# Tuning an antibody against a CHAT domain-containing protein

The target is a CHAT domain-containing protein from Nostoc sphaeroides, possibly a single domain of it: MEGKQKQTDYMSKEYRNFKIALAIAQEIKDRQLEANALASLGSAYSSLEDYPKAIDYQEQSLAIALRVDSSVKTAEILTIYTFYQF

The starting antibody Fv is: VH: QVQLQESGAEVMKPGASVKISCKATGYTFTSYFMEWVKQRPGHGLEWIGEIYPGDGSTYYNEKFKGKATFTADTSSNTAYMQLSSLTSEDSAVYYCARDFQGFDYWGQGTTLTVSS VL: DIELTQSPATLSVTPGDSVSLSCRASQSIDNYLHWYQQKSHESPRLLIKYASTLESGIPSRFSGSGSGTDFTLSINSVETEDFGMYFCQQDKDYPFTFGGGTKLEIK

Here is the predicted structure of the unmutated complex.
């Protein structure tokens, strides 16, 4: 219990920084930074085993990545999506 | 422009609960932390905790766990703080504030008076 | 918890004076230190972010310096509108904490 609480607190602080980075990316309209911050949040919530939030953030990241880089393949998209549906 | 509008002053009896609202306009509500701060008359500022409306995640100052509960309604761009089991120690002015590299916008404050 | 100690508690000055307000942290907070002004019956206002960056719309007579544990807010040529309370606040680690404040008052 104690160790799990400390790890949760550390992870909470870490993804707080990703949320700040996301706000900055939106303010300066840097879509690549925005997608990266969202993906980092997805990974952070996956590490916390909050899979609904992890999937939601990854889907937001993917939606932006598709707009920025039209070379992103459908297979890569499906692979990412399938990986996070557990 | 960015504005945070809090609900009006409250007078409550000990043991009751109160819900203070903070309506945000002029920015993307889901993209910024919302902070809650307590100030008793003649005292300094005390951080209660925060909510990230984008995903509903919260962090509470240990001192206020069990006392304060944060929620956010993204359809109305409104954050809420509920204070439970009120005592005279809860009489204070309560602020909401947006956090973006510091608390850059503040509500006007909600005065709560808890009297026996 | 990271404690922030502000000194002096009260600073009495005449308009036109230049002043410095101190904020000291109980452990290093790098540059995660912000300064606020609160006038009587008003909400706090952000002045300085990240120890030294002036917030948009704040007069250039305000400046901040320091890193680690020792921070200073400076006001060059105090104006009558500057009287009030000044608070420092850290967001390096949870819980976020405020200093006790310095009251800047007219002499």
């Amino acid at each position: 219990m104690e160790g799990k609480q400390k790890q949760t607190d550390y992870m909470s602080k870490e993804y707080r920084n990703f949320k700040i980075a996301l706000a900055i990316a939106q303010e300066i309209k840097d879509r690549q930074l925005e997608a990266n911050a969202l993906a980092s949040l997805g990974s952070a919530y996956s590490s916390l085993e909050d899979y609904p939030k992890a999937i939601d953030y990854q889907e937001q990241s993917l939606a932006i990545a598709l707009r920025v880089d039209s070379s992103v393949k459908t297979a890569e998209i499906l692979t990412i999506y399938t990986f996070y549906q557990f | 422009q960015v504005q945070l509008q809090e609900s009006g002053a409250e007078v409550m009896k000990p043991g009751a609960s109160v819900k203070i609202s903070c309506k945000a306009t002029g920015y993307t509500f889901t993209s910024y932390f919302m902070e809650w701060v307590k100030q008793r008359p003649g005292h300094g500022l005390e951080w209660i905790g925060e909510i990230y409306p984008g995903d509903g995640s919260t962090y509470y100052n240990e001192k206020f766990k069990g006392k304060a509960t944060f929620t956010a309604d993204t359809s109305s761009n409104t954050a809420y703080m509920q204070l439970s089991s009120l005592t005279s120690e809860d009489s204070a002015v309560y602020y909401c504030a947006r956090d973006f590299q510091g608390f850059d916008y503040w509500g006007q404050g909600t005065t709560l008076t808890v009297s026996s | 918890d990271i404690e922030l100690t502000q000194s002096p508690a009260t600073l009495s000055v005449t308009p036109g004076d230049s002043v410095s307000l101190s904020c000291r942290a109980s452990q290093s907070i790098d540059n995660y230190l912000h300064w606020y002004q609160q006038k009587s019956h008003e909400s706090p206002r952000l002045l300085i972010k990240y120890a030294s960056t002036l917030e948009s719309g704040i007069p250039s007579r305000f400046s901040g310096s320091g890193s680690g544990t020792d921070f200073t807010l400076s006001i060059n040529s105090v104006e009558t509108e500057d009287f009030g309370m000044y608070f420092c606040q850290q967001d390096k680690d949870y819980p976020f904490t405020f200093g006790g404040g310095t009251k800047l008052e007219i002499k």

The site is helical and includes target K13, R16, K19, A23, Y45, K53 and Y57. Antibody residues are marked heavy or light, and numbering runs sequentially along each chain. All structures and binding effects here are model predictions, not experimental results.

## Round 1

Problem: Would the starting antibody be predicted to bind better or worse after heavy F29Y + heavy Y59F + light P95L?

Solution: Better, and this becomes the current lead. Heavy 59, in CDR-H2, loses its hydroxyl and its contact with target D9, while heavy F33 newly reaches target I20. Heavy 29 and light 95 make no lasting target contact before or after. No single replacement can take the credit.

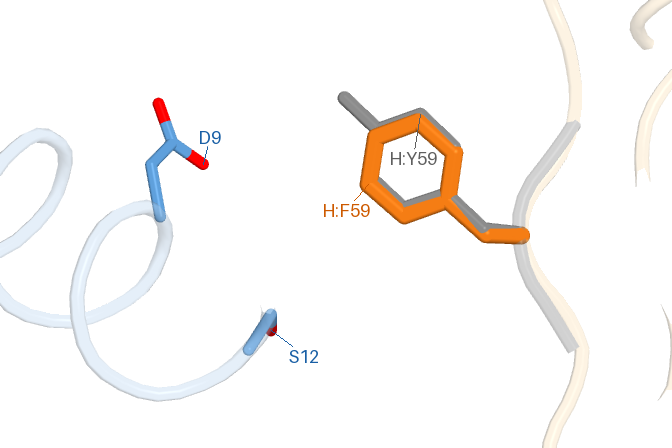
Heavy Y59F near target D9 and S12, with the old side chain gray, the new one orange and target residues blue. Here and below, any dashes link polar atoms that lie close in one sampled model; the description keeps to bonds found in a majority of the models.

## Round 2

Problem: How would heavy Y52F + heavy S57N change the current lead's engagement with the target?

Solution: It greatly weakens predicted engagement, leaving no reliable pose. In the lead's CDR-H2, heavy Y52 rests against target K19, and heavy S57 hydrogen-bonds to target K19, Y45 and K53. Losing the tyrosine hydroxyl or enlarging the serine could disturb this cluster.

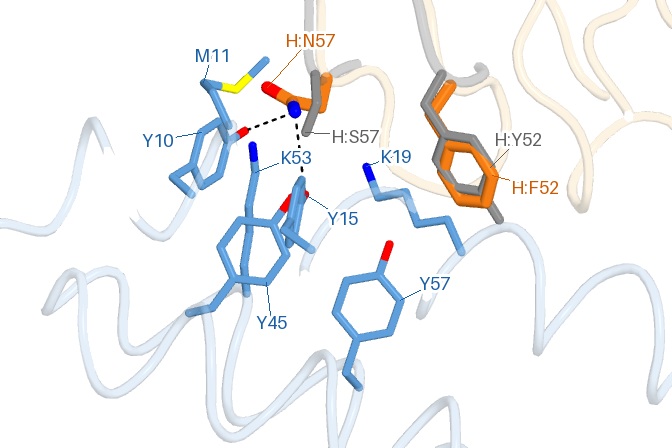
Heavy Y52F + heavy S57N near target K19, Y45, K53 and Y57.

## Round 3

Problem: Does the heavy D55L + light D93E variant bind more tightly than the current lead?

Solution: No, far less tightly in the model, which cannot place it with confidence. Heavy D55 forms a salt bridge with target K19 and hydrogen bonds with target Y45 and Y57, and leucine's side chain can do neither. Light D93 only grazes target K13, so the heavy replacement is the likelier cause.

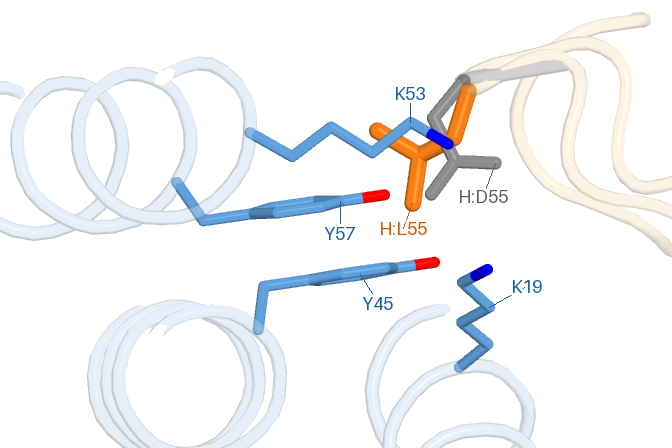
Heavy D55L, laid onto the earlier pose, near target K19, Y45, K53 and Y57.

## Round 4

Problem: Would the antibody bind better or worse after heavy F33Y?

Solution: Much worse, the prediction suggests, and its position becomes uncertain. Heavy F33 in CDR-H1 lies against target R16, K19 and I20. Tyrosine adds just a hydroxyl, which may lack room or a polar partner there.

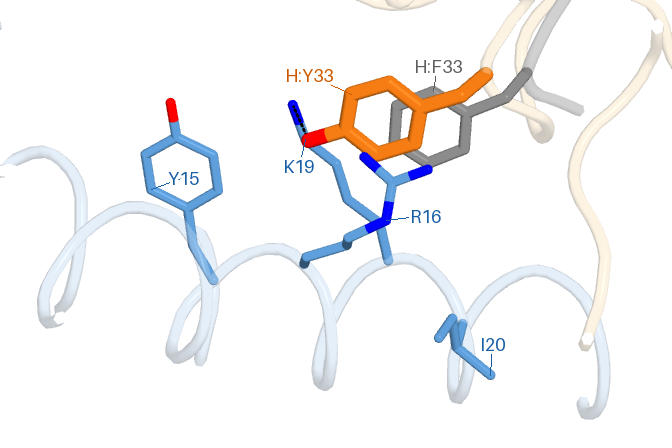
Heavy F33Y near target Y15, R16, K19 and I20.

## Round 5

Problem: How would heavy S31D + heavy E50L change engagement?

Solution: It sharply weakens modelled engagement, and no dependable pose emerges. In the lead, heavy S31 hydrogen-bonds to target Q26, and heavy E50 forms a salt bridge with target R16. Leucine cannot balance the arginine's charge, a plausible cause, though the new aspartate may contribute.

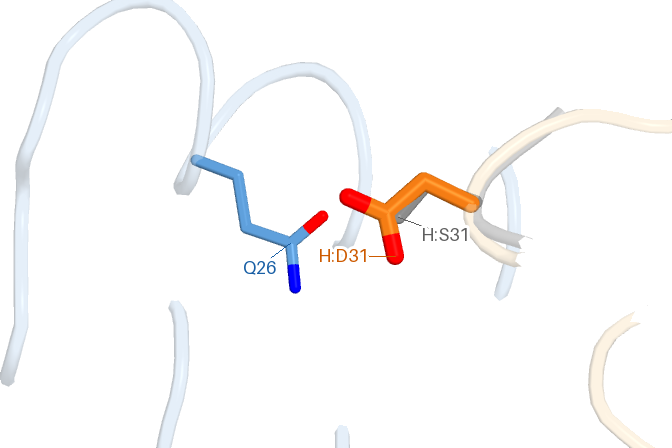
Heavy S31D, laid onto the earlier pose, near target Q26.

## Round 6

Problem: Does the heavy Y52H + light Y94Q variant bind more tightly than the current lead?

Solution: No, it is predicted to bind much less tightly, with an unresolved pose. Heavy Y52 covers target K19, while light Y94 in CDR-L3 lies against target K13 and R16 and hydrogen-bonds to the latter. Both replacements offer less surface to these long side chains, and either could be responsible.

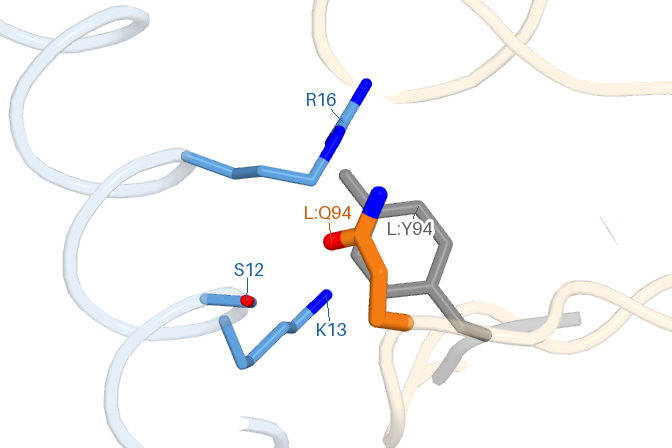
Light Y94Q near target S12, K13 and R16.

## Round 7

Problem: Would binding be better or worse after heavy S31A + heavy S57N?

Solution: Far worse, according to the model, which finds no convincing arrangement. Alanine removes the hydroxyl available to target Q26, and asparagine may crowd target K19, Y45 and K53. Heavy S57N also appears in round 2, making it a suspect, but it has a companion both times.

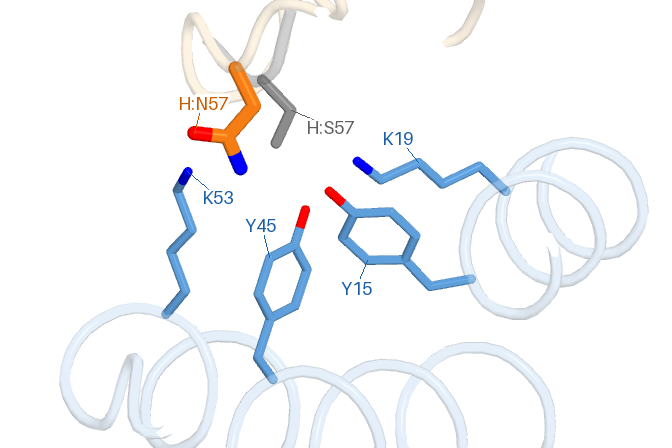
Heavy S57N, laid onto the earlier pose, near target Y15, K19, Y45 and K53.

## Round 8

Problem: How would heavy S31A + heavy F100Y change engagement?

Solution: It weakens computed engagement severely and leaves the pose in doubt. Heavy F100 in CDR-H3 sits against target A23, I24 and E27, a partly nonpolar patch that may not suit an added hydroxyl. Heavy 31 also loses its hydroxyl near target Q26, so the cause is ambiguous.

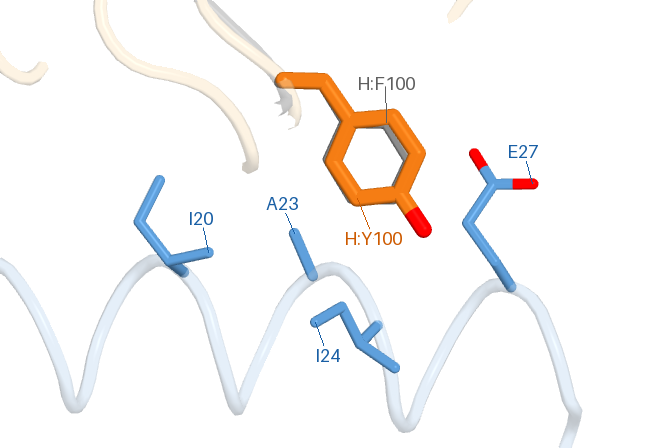
Heavy F100Y, laid onto the earlier pose, near target I20, A23, I24 and E27.

## Round 9

Problem: Does the heavy S57L variant bind more tightly than the current lead?

Solution: No, far less tightly by prediction, with no trustworthy pose. Leucine adds bulk and cannot supply serine's side-chain hydrogen bonds among target K19, Y45 and K53. Together with the asparagine results, this suggests the spot favors something both small and polar.

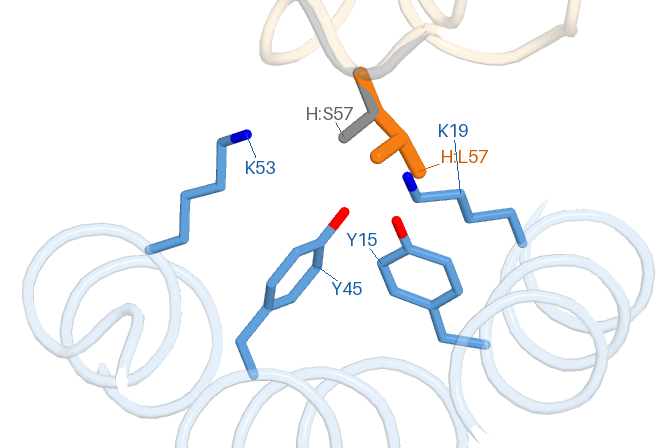
Heavy S57L, laid onto the earlier pose, near target Y15, K19, Y45 and K53.

## Round 10

Problem: Would the antibody bind better or worse after light Y94K?

Solution: Much worse, it appears, and the model cannot settle on a complex. Lysine removes the ring lying against target K13 and R16, as glutamine does in round 6. Its positive charge may also repel both residues.

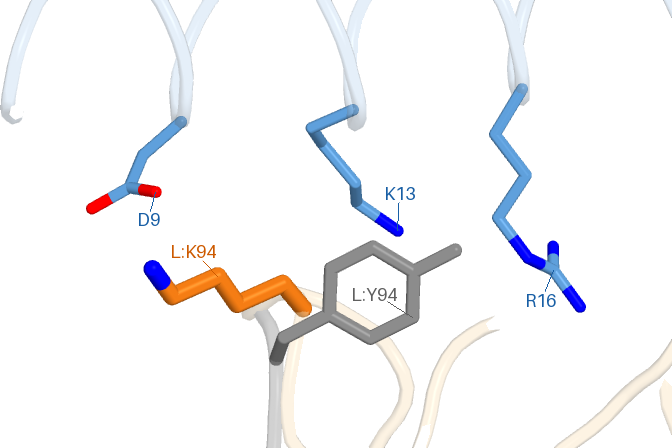
Light Y94K, laid onto the earlier pose, near target D9, K13 and R16.

## Round 11

Problem: How would heavy E35W + light Y94E change engagement?

Solution: It greatly weakens predicted engagement, and the placement is unreliable. Heavy E35 in CDR-H1 forms a salt bridge with target R16, which bulky, neutral tryptophan cannot keep. Glutamate at light 94 could complement target K13 and R16, but it sacrifices the ring. Either loss might explain the result.

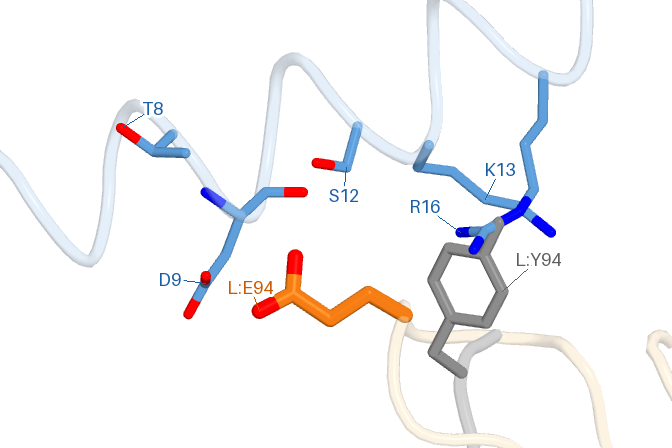
Light Y94E near target D9, S12, K13 and R16.

## Round 12

Problem: Does the light L54R variant bind more tightly than the current lead?

Solution: No, about as tightly in the model, so the lead stays. Neither leucine nor arginine at this CDR-L2 position keeps contact with the target, which probably explains why the added charge matters little.

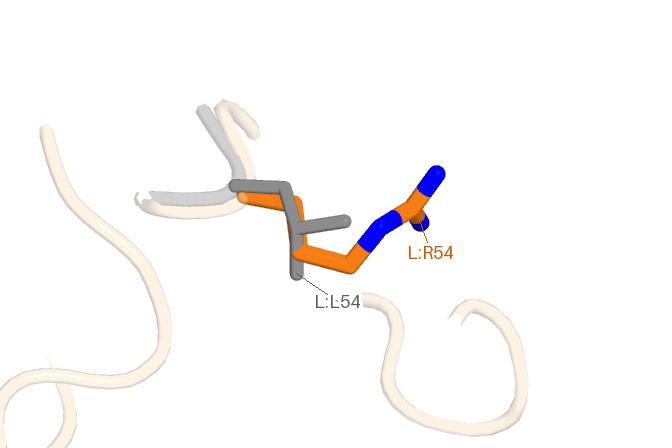
Light L54R, with no target residue close enough to draw.

## Round 13

Problem: Would binding be better or worse after heavy F59Y + light Y32E?

Solution: Better, by prediction, and this becomes the current lead. Heavy 59 returns to tyrosine and CDR-L1 gains a negative charge, but neither position touches the target consistently before or after. Light Y94 even loses its hydrogen bond to target R16. The contacts do not explain the gain.

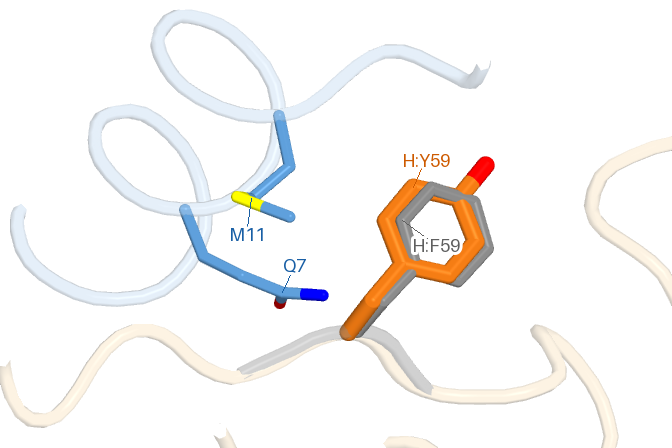
Heavy F59Y near target Q7 and M11, with the old binder laid onto the new pose.

## Round 14

Problem: How would heavy S57K + heavy Y59F + light Y94V change engagement?

Solution: It weakens modelled engagement drastically, with no credible pose. Heavy 57 trades a hydrogen bond to target K19 for a long side chain of like charge. Light 94 loses the ring that meets target S12, K13 and R16. These are likelier causes than heavy Y59F, which an earlier lead tolerates.

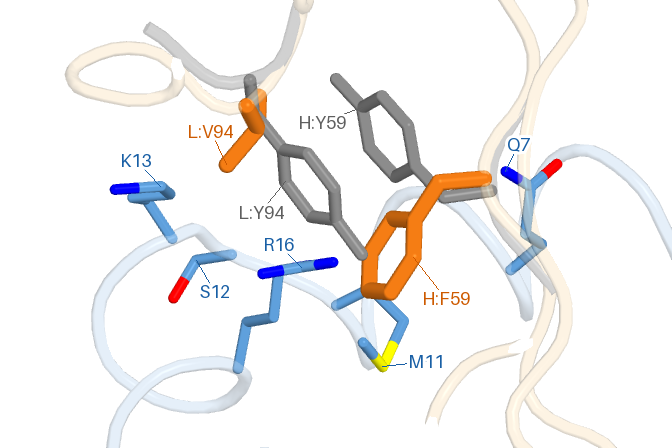
Light Y94V + heavy Y59F, laid onto the earlier pose, near target M11, S12, K13 and R16.

## Round 15

Problem: Does the heavy E50G variant bind more tightly than the current lead?

Solution: No, it is expected to bind far less tightly, and its pose is unclear. Glycine removes both the packing and the salt bridge with target R16. Since the leucine variant in round 5 also fares poorly, the negative charge probably matters.

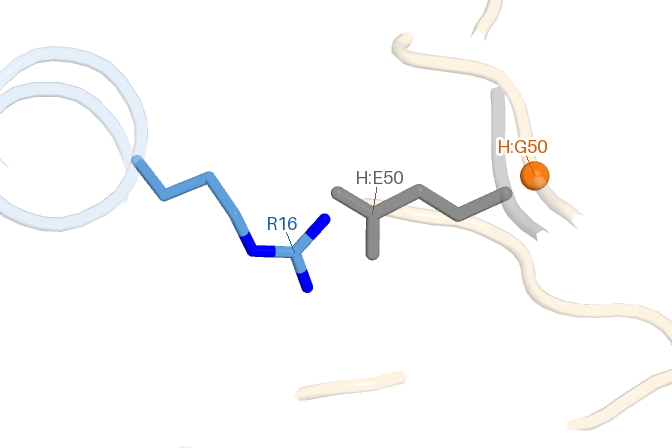
Heavy E50G near target R16.

## Round 16

Problem: Would the antibody bind better or worse after heavy F100L?

Solution: Better, the model predicts, and the replacement is kept. Phenylalanine meets target A23, I24 and E27, whereas leucine settles against target I20 and A23. Heavy Y32 loses its contact with target A23 and its hydrogen bond to target E27, and heavy F33 leaves target I20. A smaller, branched side chain may fit this nonpolar patch well enough to outweigh those losses.

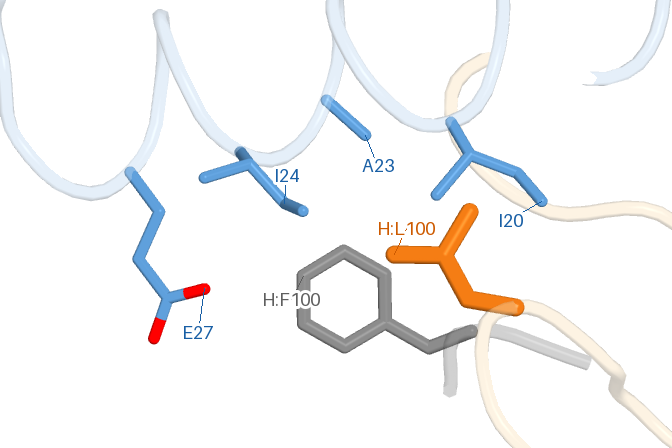
Heavy F100L near target I20, A23, I24 and E27.

## What this target wants

The best design carries heavy F29Y + heavy F100L + light Y32E + light P95L, with heavy 59 back at tyrosine. It is predicted to bind far better than the start, through a confidently modelled interface.

Its sequence is: VH: QVQLQESGAEVMKPGASVKISCKATGYTYTSYFMEWVKQRPGHGLEWIGEIYPGDGSTYYNEKFKGKATFTADTSSNTAYMQLSSLTSEDSAVYYCARDLQGFDYWGQGTTLTVSS VL: DIELTQSPATLSVTPGDSVSLSCRASQSIDNELHWYQQKSHESPRLLIKYASTLESGIPSRFSGSGSGTDFTLSINSVETEDFGMYFCQQDKDYLFTFGGGTKLEIK

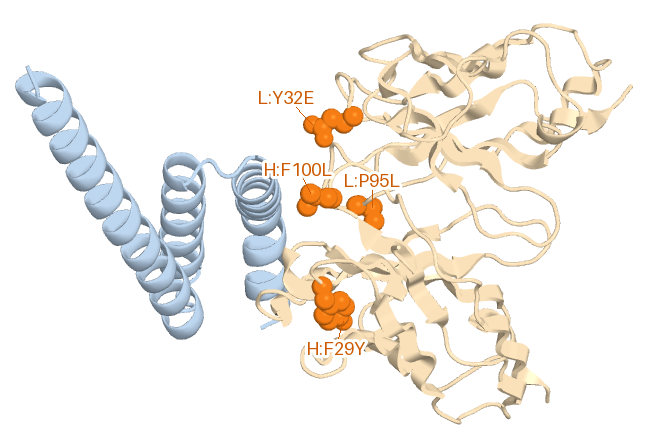
The final complex, with the target pale blue, the binder pale orange and side chains that differ from the start as orange spheres.

The predictions favor surrounding target R16 with acids (heavy E35, E50 and D99) and aromatic rings (heavy F33, light Y94 and light F96). Target K19 is similarly held by heavy F33 and Y52, acidic heavy D55 and small, polar heavy S57, with the last two also bonding to target Y45. Light D91 and K92 add backbone hydrogen bonds to target K13. Against target I20 and A23, heavy 100 does best with leucine among the residues tried.

The predictions argue against removing those acids, enlarging heavy S57, adding a hydroxyl to heavy F33 or giving up the ring at light 94. The evidence is firmest at heavy 33, 50 and 57 and light 94, where replacements are tested alone.